# Designing a minibinder against an AlpA family phage regulatory protein

The target is an AlpA family phage regulatory protein from Acidithiobacillus.

Target sequence: MDNRLLDVEALAPLLCLAPRTLYNKLCSDPTTLPPRVKVPGTRGPRWRMSDVQDWFEALPLDTRPADLAVPAKRPGRRRKTA

Starting binder: DKEEIAEFILYGFAEFAQKYLSPRDHREFMRFLFRFFRYNPFEELSLEEIEERLEEHFEIFFRRYGGRLRKARREFKKFFPRFFRELYRRFQ

A model of the two together, with the target as the first chain:
């Protein structure tokens, strides 16, 4: 997965949040969000898409069926993509 | 560009999930979607292969939660072909 940087407007819909709500959570409850990255010379928070992906996959859900880890076919697949 | 295609799918499916799923099921739906991207490198697949695999992937999702997600599954069956028709129009 690429390392595209997301701002609040790009991350919010992936979390099912309005951007204003995401800003509020950054102030009050940042541990409930994917980890941010610091980007010199930029204003506001940024996230790597890969960190957002890892965050979703690490969520502690008790409805995780074993079959989710084995998609259909894997012909010569690559884990890192540019 | 396969990265643009992946992002188009990501945000289109996120919009579907926001509209038809509870917050709990939205999180699981998005987790399913991100696992799809992890295990299906788009650079090696045609759009038709992506469509076929993605449809199979979410058939498993909805079958697992069938009773609770019956309405959402019905809406997904309408959404999916319309979404991919638009994707083909935009990226072919």
């Amino acid at each position: 997965m690429d390392n595209r940087l997301l701002d609040v407007e790009a991350l919010a819909p992936l979390l099912c949040l309005a951007p204003r709500t995401l800003y509020n959570k950054l102030c009050s409850d940042p541990t409930t969000l994917p980890p941010r990255v610091k980007v010199p010379g930029t204003r506001g928070p940024r996230w790597r898409m890969s960190d957002v992906q890892d965050w979703f996959e690490a969520l502690p859900l008790d409805t995780r069926p074993a079959d989710l880890a084995v998609p259909a076919k894997r012909p010569g697949r690559r884990r890192k993509t540019a | 560009d396969k990265e643009e295609i992946a992002e188009f799918i990501l945000y289109g499916f996120a919009e579907f999930a926001q509209k038809y799923l509870s917050p709990r099921d939205h999180r699981e739906f998005m987790r399913f979607l991100f696992r799809f991207f992890r295990y299906n490198p788009f650079e090696e697949l045609s759009l038709e292969e992506i469509e076929e695999r993605l449809e199979e992937h979410f058939e498993i999702f909805f079958r697992r939660y069938g009773g609770r997600l019956r309405k959402a599954r019905r809406e997904f069956k309408k959404f999916f072909p319309r979404f991919f028709r638009e994707l083909y129009r935009r990226f072919q």

All structures and binding outcomes described here are computer predictions, not measurements.

## Design 1: F32Y/Y39H

Binder residues F32 and Y39, both in helix 2, have no lasting contact with the target. With both mutated, the predicted effect is neutral. The binder repositions and H39 grazes target R79, but Y32 finds no partner. The starting design is kept.

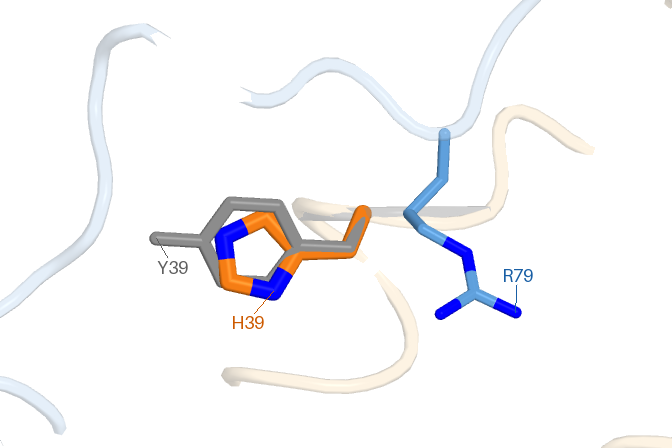
Y39H near target R79, with the old binder overlaid on the new pose; in close-ups, old side chains are gray, new ones orange and target residues blue. Each close-up shows one of several predicted models, with close polar atoms joined by dashes; some don't hold up in repeat predictions, and the text doesn't count them.

## Design 2: Y11A

In binder helix 1, Y11 lies against target A10, P13 and L14 and hydrogen-bonds to the A10 backbone. The alanine variant is expected to be a far weaker binder and is dropped. No reliable complex emerges, probably because a methyl group replaces neither the ring's nonpolar surface nor the hydroxyl.

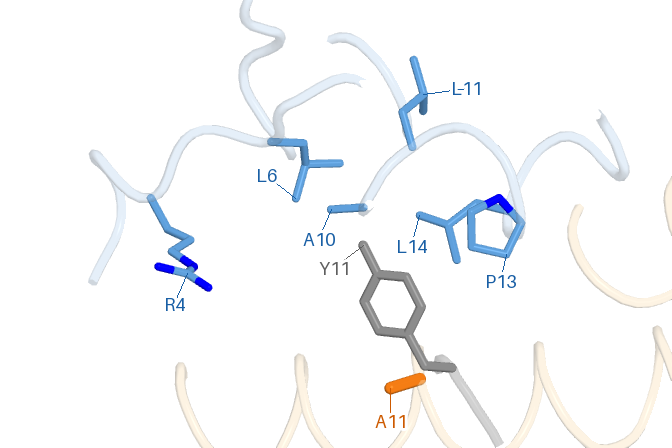
Y11A beside target A10, P13 and L14.

## Design 3: R27A/F32H

Binder R27, in helix 2, rests against target L59, while F32 has no regular partner. The predicted effect is positive, making this the best design so far.

A27 only brushes target F56 and L59, and H32 stays unengaged. The binder settles differently: its R24 reaches target D67 and the D62 backbone, and its R31 meets F56, although its R38 leaves E57. Removing a long, charged side chain from a nonpolar patch may allow this, but the mutations are not tested separately.

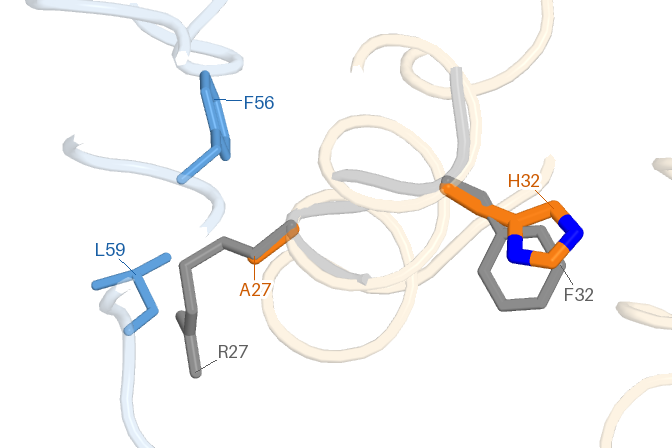
R27A/F32H with target F56 and L59, the old binder overlaid on the new pose.

## Design 4: P23R

Binder P23, in helix 2, makes no persistent target contact. With arginine there, predicted binding is about the same, and design 3 stands. R23 hydrogen-bonds to the target's C16 backbone, but binder R24 loses target D62 and D67, which may cancel the gain.

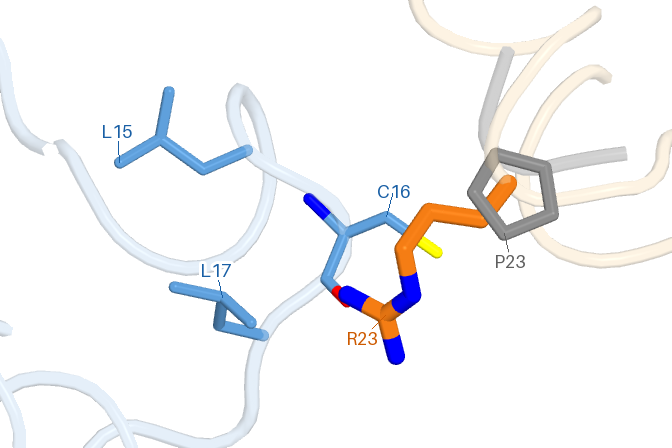
P23R beside target L15, C16 and L17.

## Design 5: L10R

Binder L10, in helix 1, nestles against target L14 and M49. The predicted effect of arginine is strongly negative, so it is discarded. The binder can no longer be placed with confidence, plausibly because burying a charge between nonpolar side chains is costly.

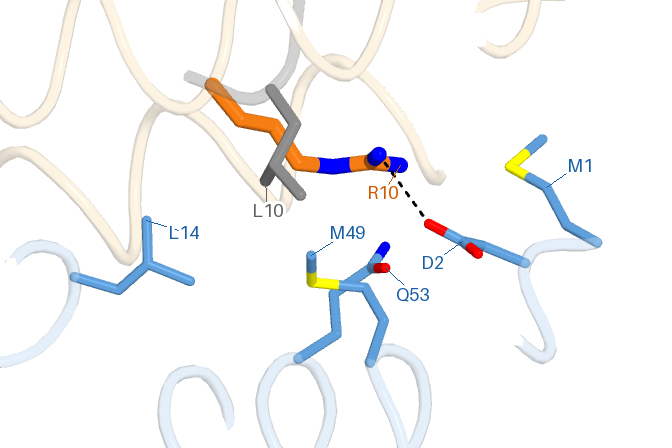
L10R with target M1, L14 and M49.

## Design 6: E28D

Binder E28, in helix 2, skims target P60, L61 and D62. Shortening it to aspartate is predicted to make little difference and is not adopted. D28 keeps the negative charge and only grazes target L61, while binder R24 loses its hydrogen bond to the D62 backbone.

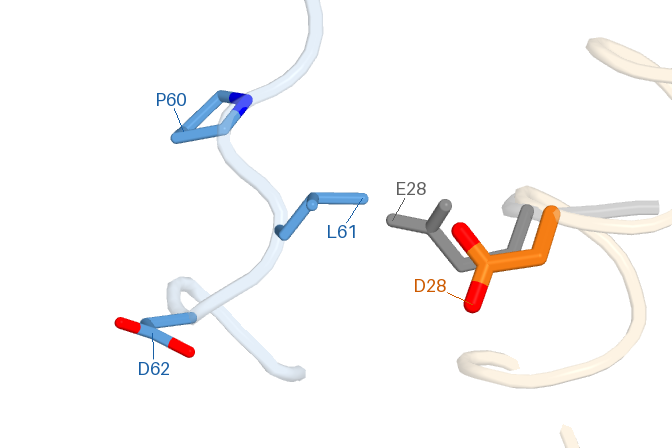
E28D beside target P60, L61 and D62.

## Design 7: L10V/R70K

Binder L10 contacts target L14 and M49, whereas R70, in helix 3, has no steady partner. This design is expected to be a weaker binder and is set aside. V10 makes only glancing contact with target M1 and L14, and binder M30 and F34 lose target L14 and V52, respectively. Valine is probably too short to fill the site, though a contribution from R70K cannot be excluded.

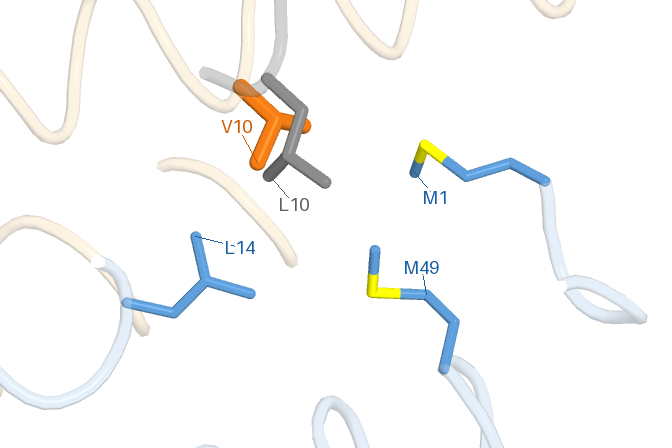
L10V with target M1, L14 and M49.

## Design 8: E3K/R31L/R35Y

Binder E3, in helix 1, now lacks a lasting contact. In helix 2, R31 lies along target F56, E57 and L59 and hydrogen-bonds to the F56 and L59 backbones, while R35 forms a salt bridge with E57.

The predicted effect is strongly negative, and design 3 remains. No dependable binding arrangement appears. Leucine cannot make R31's side-chain hydrogen bonds, and tyrosine lacks R35's charge, but any of the mutations could contribute.

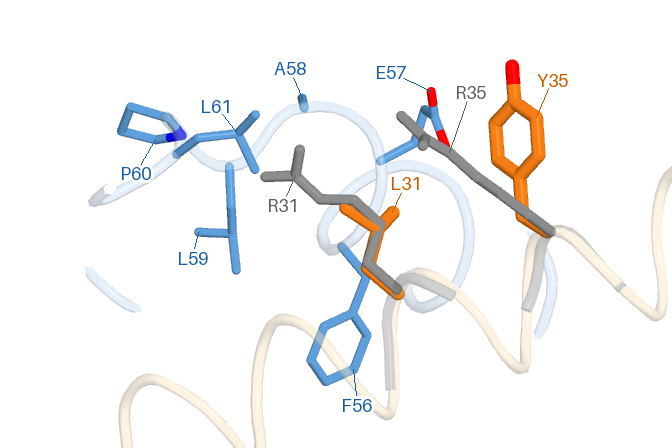
R31L/R35Y near target F56, E57 and L59, the variant overlaid on the earlier design's pose.

## Design 9: E3R/I50L

Neither binder E3 nor I50, in helix 3, consistently touches the target. The variant is expected to be a weaker binder and is not kept. The new residues also lack partners, and although binder R24 loses its hydrogen bond to target D62, the contacts do not clearly explain the result.

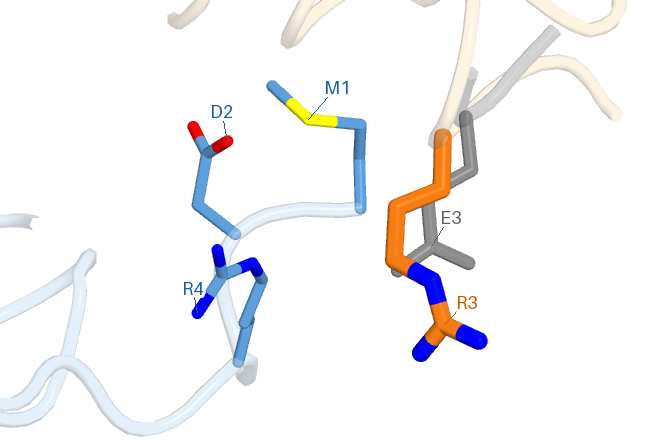
E3R near target M1, D2 and R4.

## Design 10: E28R

Binder E28 sits at the fringe of the target loop containing P60, L61 and D62. With arginine instead, the design is expected to be a stronger binder and becomes the best design so far.

R28 lies against target L61 and hydrogen-bonds to its backbone, and binder A27 also meets L61. These gains apparently outweigh the loss of binder R24's salt bridge to D67 and R31's hydrogen bond to F56. Unlike glutamate or aspartate, arginine can donate to a backbone carbonyl, and its charge probably suits the nearby D62.

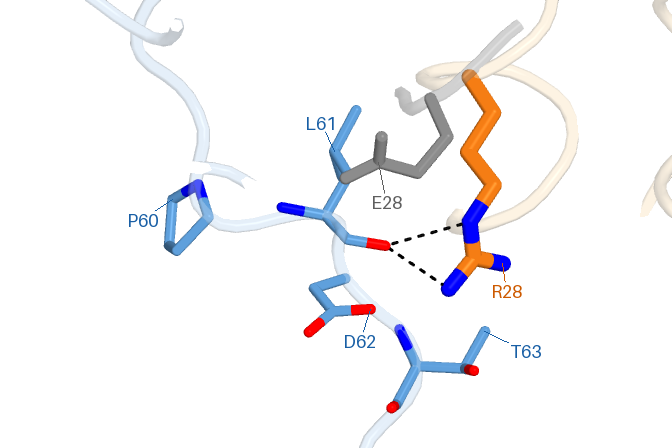
E28R beside target P60, L61 and D62.

## Design 11: P23R

Binder P23, still without a steady partner, is mutated to arginine in the new background. The predicted effect is neutral, so design 10 is retained. R23 merely brushes target L15, C16 and L17, apparently adding little.

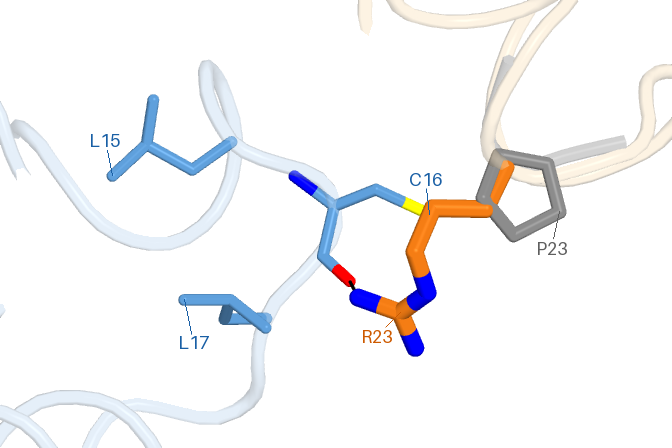
P23R near target L15, C16 and L17.

## Design 12: F34M/R35H/F37W

In binder helix 2, F34 covers target M49, V52, Q53 and F56, with a backbone hydrogen bond to Q53. R35 pairs with target E57, and F37 touches M1. A far weaker binder is expected from these mutations, and they are dropped.

M34 reaches target L14 but loses V52 and the hydrogen bond. H35 trades the salt bridge for a hydrogen bond to E57, and W37 stays against M1. Losing the rigid F34 ring and the charge pair may both matter, though neither is isolated.

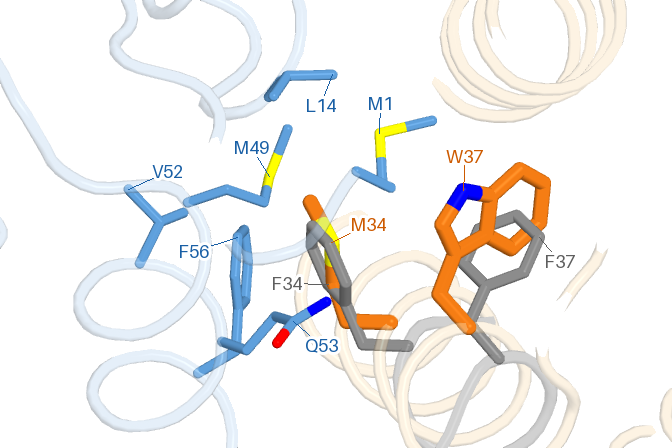
F34M/F37W with target M1, M49, V52, Q53 and F56.

## Design 13: E3D/Q18M/A27L

Binder E3 now touches target M1 and hydrogen-bonds to its backbone. Q18, in helix 1, contacts target C16, and A27 contacts L61. Together the mutations have a positive predicted effect, giving a new best design so far.

D3 and M18 keep their predecessors' partners, while L27 spreads across target L15, F56, L59 and L61. Binder H26 also gains a hydrogen bond to the target's P13 backbone. Leucine filling a nonpolar hollow is an attractive explanation, but the credit belongs to the set.

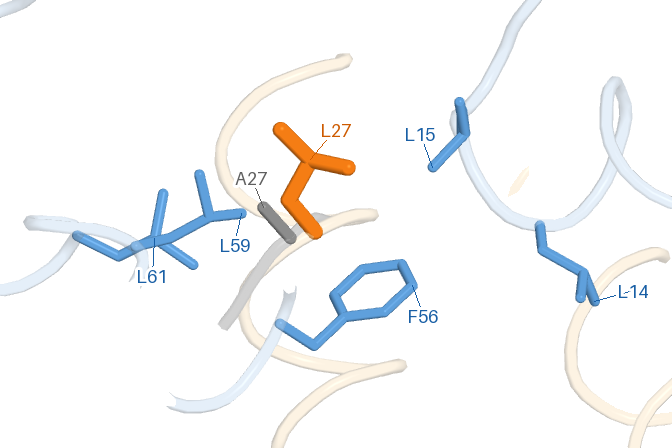
A27L among target L15, F56, L59 and L61.

## Design 14: L27M/R31G/R38F

Binder L27 sits among target L15, F56, L59 and L61. R31 contacts target F56, E57 and L61, hydrogen-bonds to the L59 backbone and pairs with D62. R38, also in helix 2, forms a salt bridge with D54.

The predicted effect is strongly negative, and design 13 stays. M27 gains target W55 but loses L59 and L61, G31 scarcely reaches F56, and F38 leans on E57 with no salt bridge. The binder moves, bringing its D3 and E7 near the like-charged target D2. Lost polar anchors are a likely cause, and glycine may also loosen the helix.

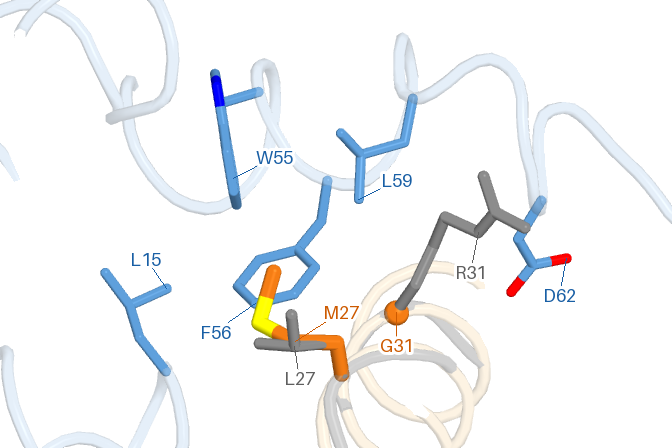
L27M/R31G with target L15, W55, F56, L59 and D62, the old binder overlaid on the new pose.

## Design 15: D3W

Binder D3 touches target M1 and hydrogen-bonds to its backbone. Tryptophan here is expected to give a weaker binder and is not carried forward. W3 contacts target M1 and M49, but the hydrogen bond disappears and binder E7 loses M1. Added bulk seems a poor exchange for that polar fit.

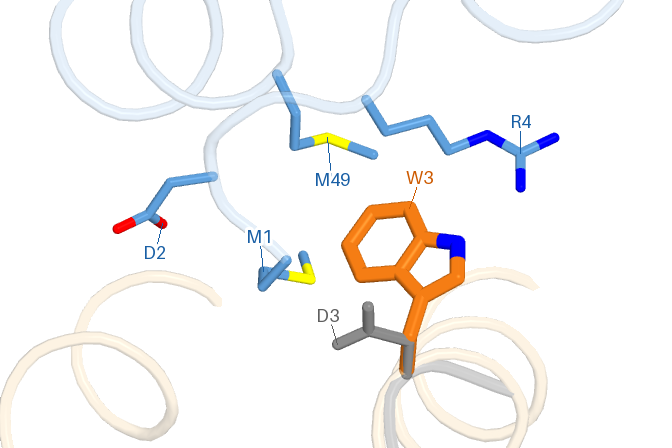
D3W near target M1 and M49, the old binder overlaid on the new pose.

## Design 16: A14R

Binder A14, in helix 1, lightly touches target P13 and L14. For arginine, the predicted effect is strongly negative, so alanine stays. R14 presses against both residues, but binder Y11 loses its hydrogen bond to target A10, and E7 loses its packing against M1 and R4. The long side chain probably crowds a close approach between the proteins.

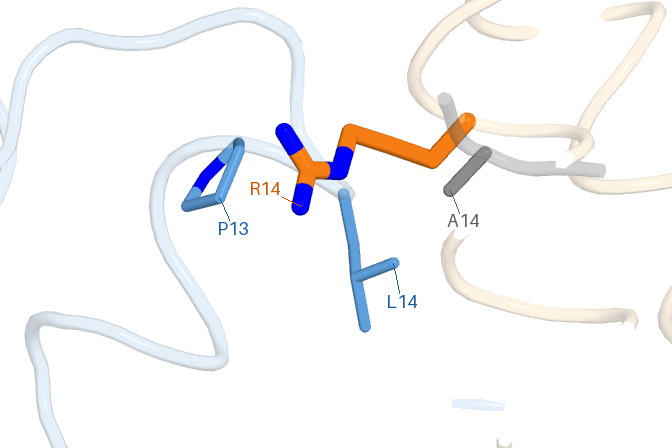
A14R against target P13 and L14.

## Design 17: E7D/R38M

Binder E7, in helix 1, lies against target M1 and R4 and forms a salt bridge with R4, while R38 pairs with D54. This variant is expected to be a weaker binder and is discarded. The shorter D7 keeps its salt bridge but loses the packing, and M38 contacts target Q53 instead of D54. Either loss could be responsible.

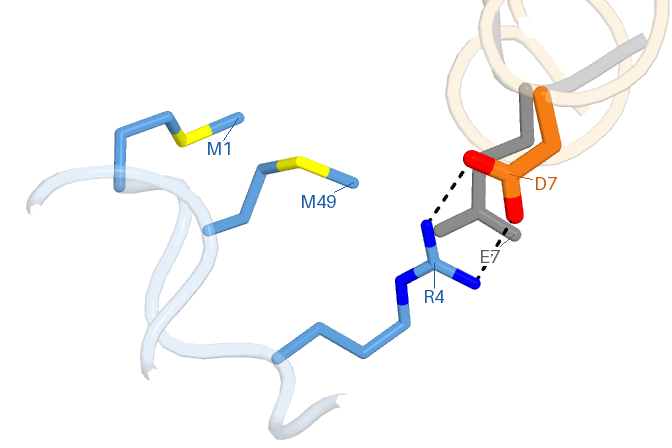
E7D with target M1, R4 and M49.

## The final design

Design 13 is the best overall, carrying E3D/Q18M/R27L/E28R/F32H relative to the start. It is expected to be a far stronger binder than the starting design, and its interface is predicted with confidence.

Final binder: DKDEIAEFILYGFAEFAMKYLSPRDHLRFMRHLFRFFRYNPFEELSLEEIEERLEEHFEIFFRRYGGRLRKARREFKKFFPRFFRELYRRFQ

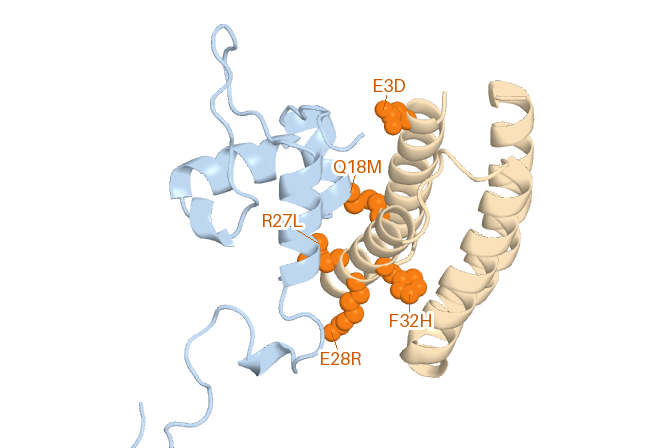
The final complex, with the target pale blue, the binder pale orange and side chains that differ from the start as orange spheres.

## What this target wants from a binder

In binder helix 1, the predictions favor leucine at position 10 against target L14 and M49, tyrosine at 11 reaching the A10 backbone, and a small residue at 14. Acidic residues at 3 and 7 suit the target's M1 and R4.

In helix 2, they favor leucine at 27 among target L15, F56, L59 and L61, and phenylalanine at 34 over M49, V52 and F56. Arginines at 28, 31, 35 and 38 complement the target's loop backbone and its acidic D54, E57 and D62. Of these helix 2 preferences, only R28 is supported by a single mutation.

The predictions argue against charge at binder position 10, removing the ring at 11, bulk at 3 or 14, and stripping the arginines that face the acidic surface. Extra contacts alone are not enough: W3 and R14 both add packing, yet disturb existing interactions and weaken predicted binding.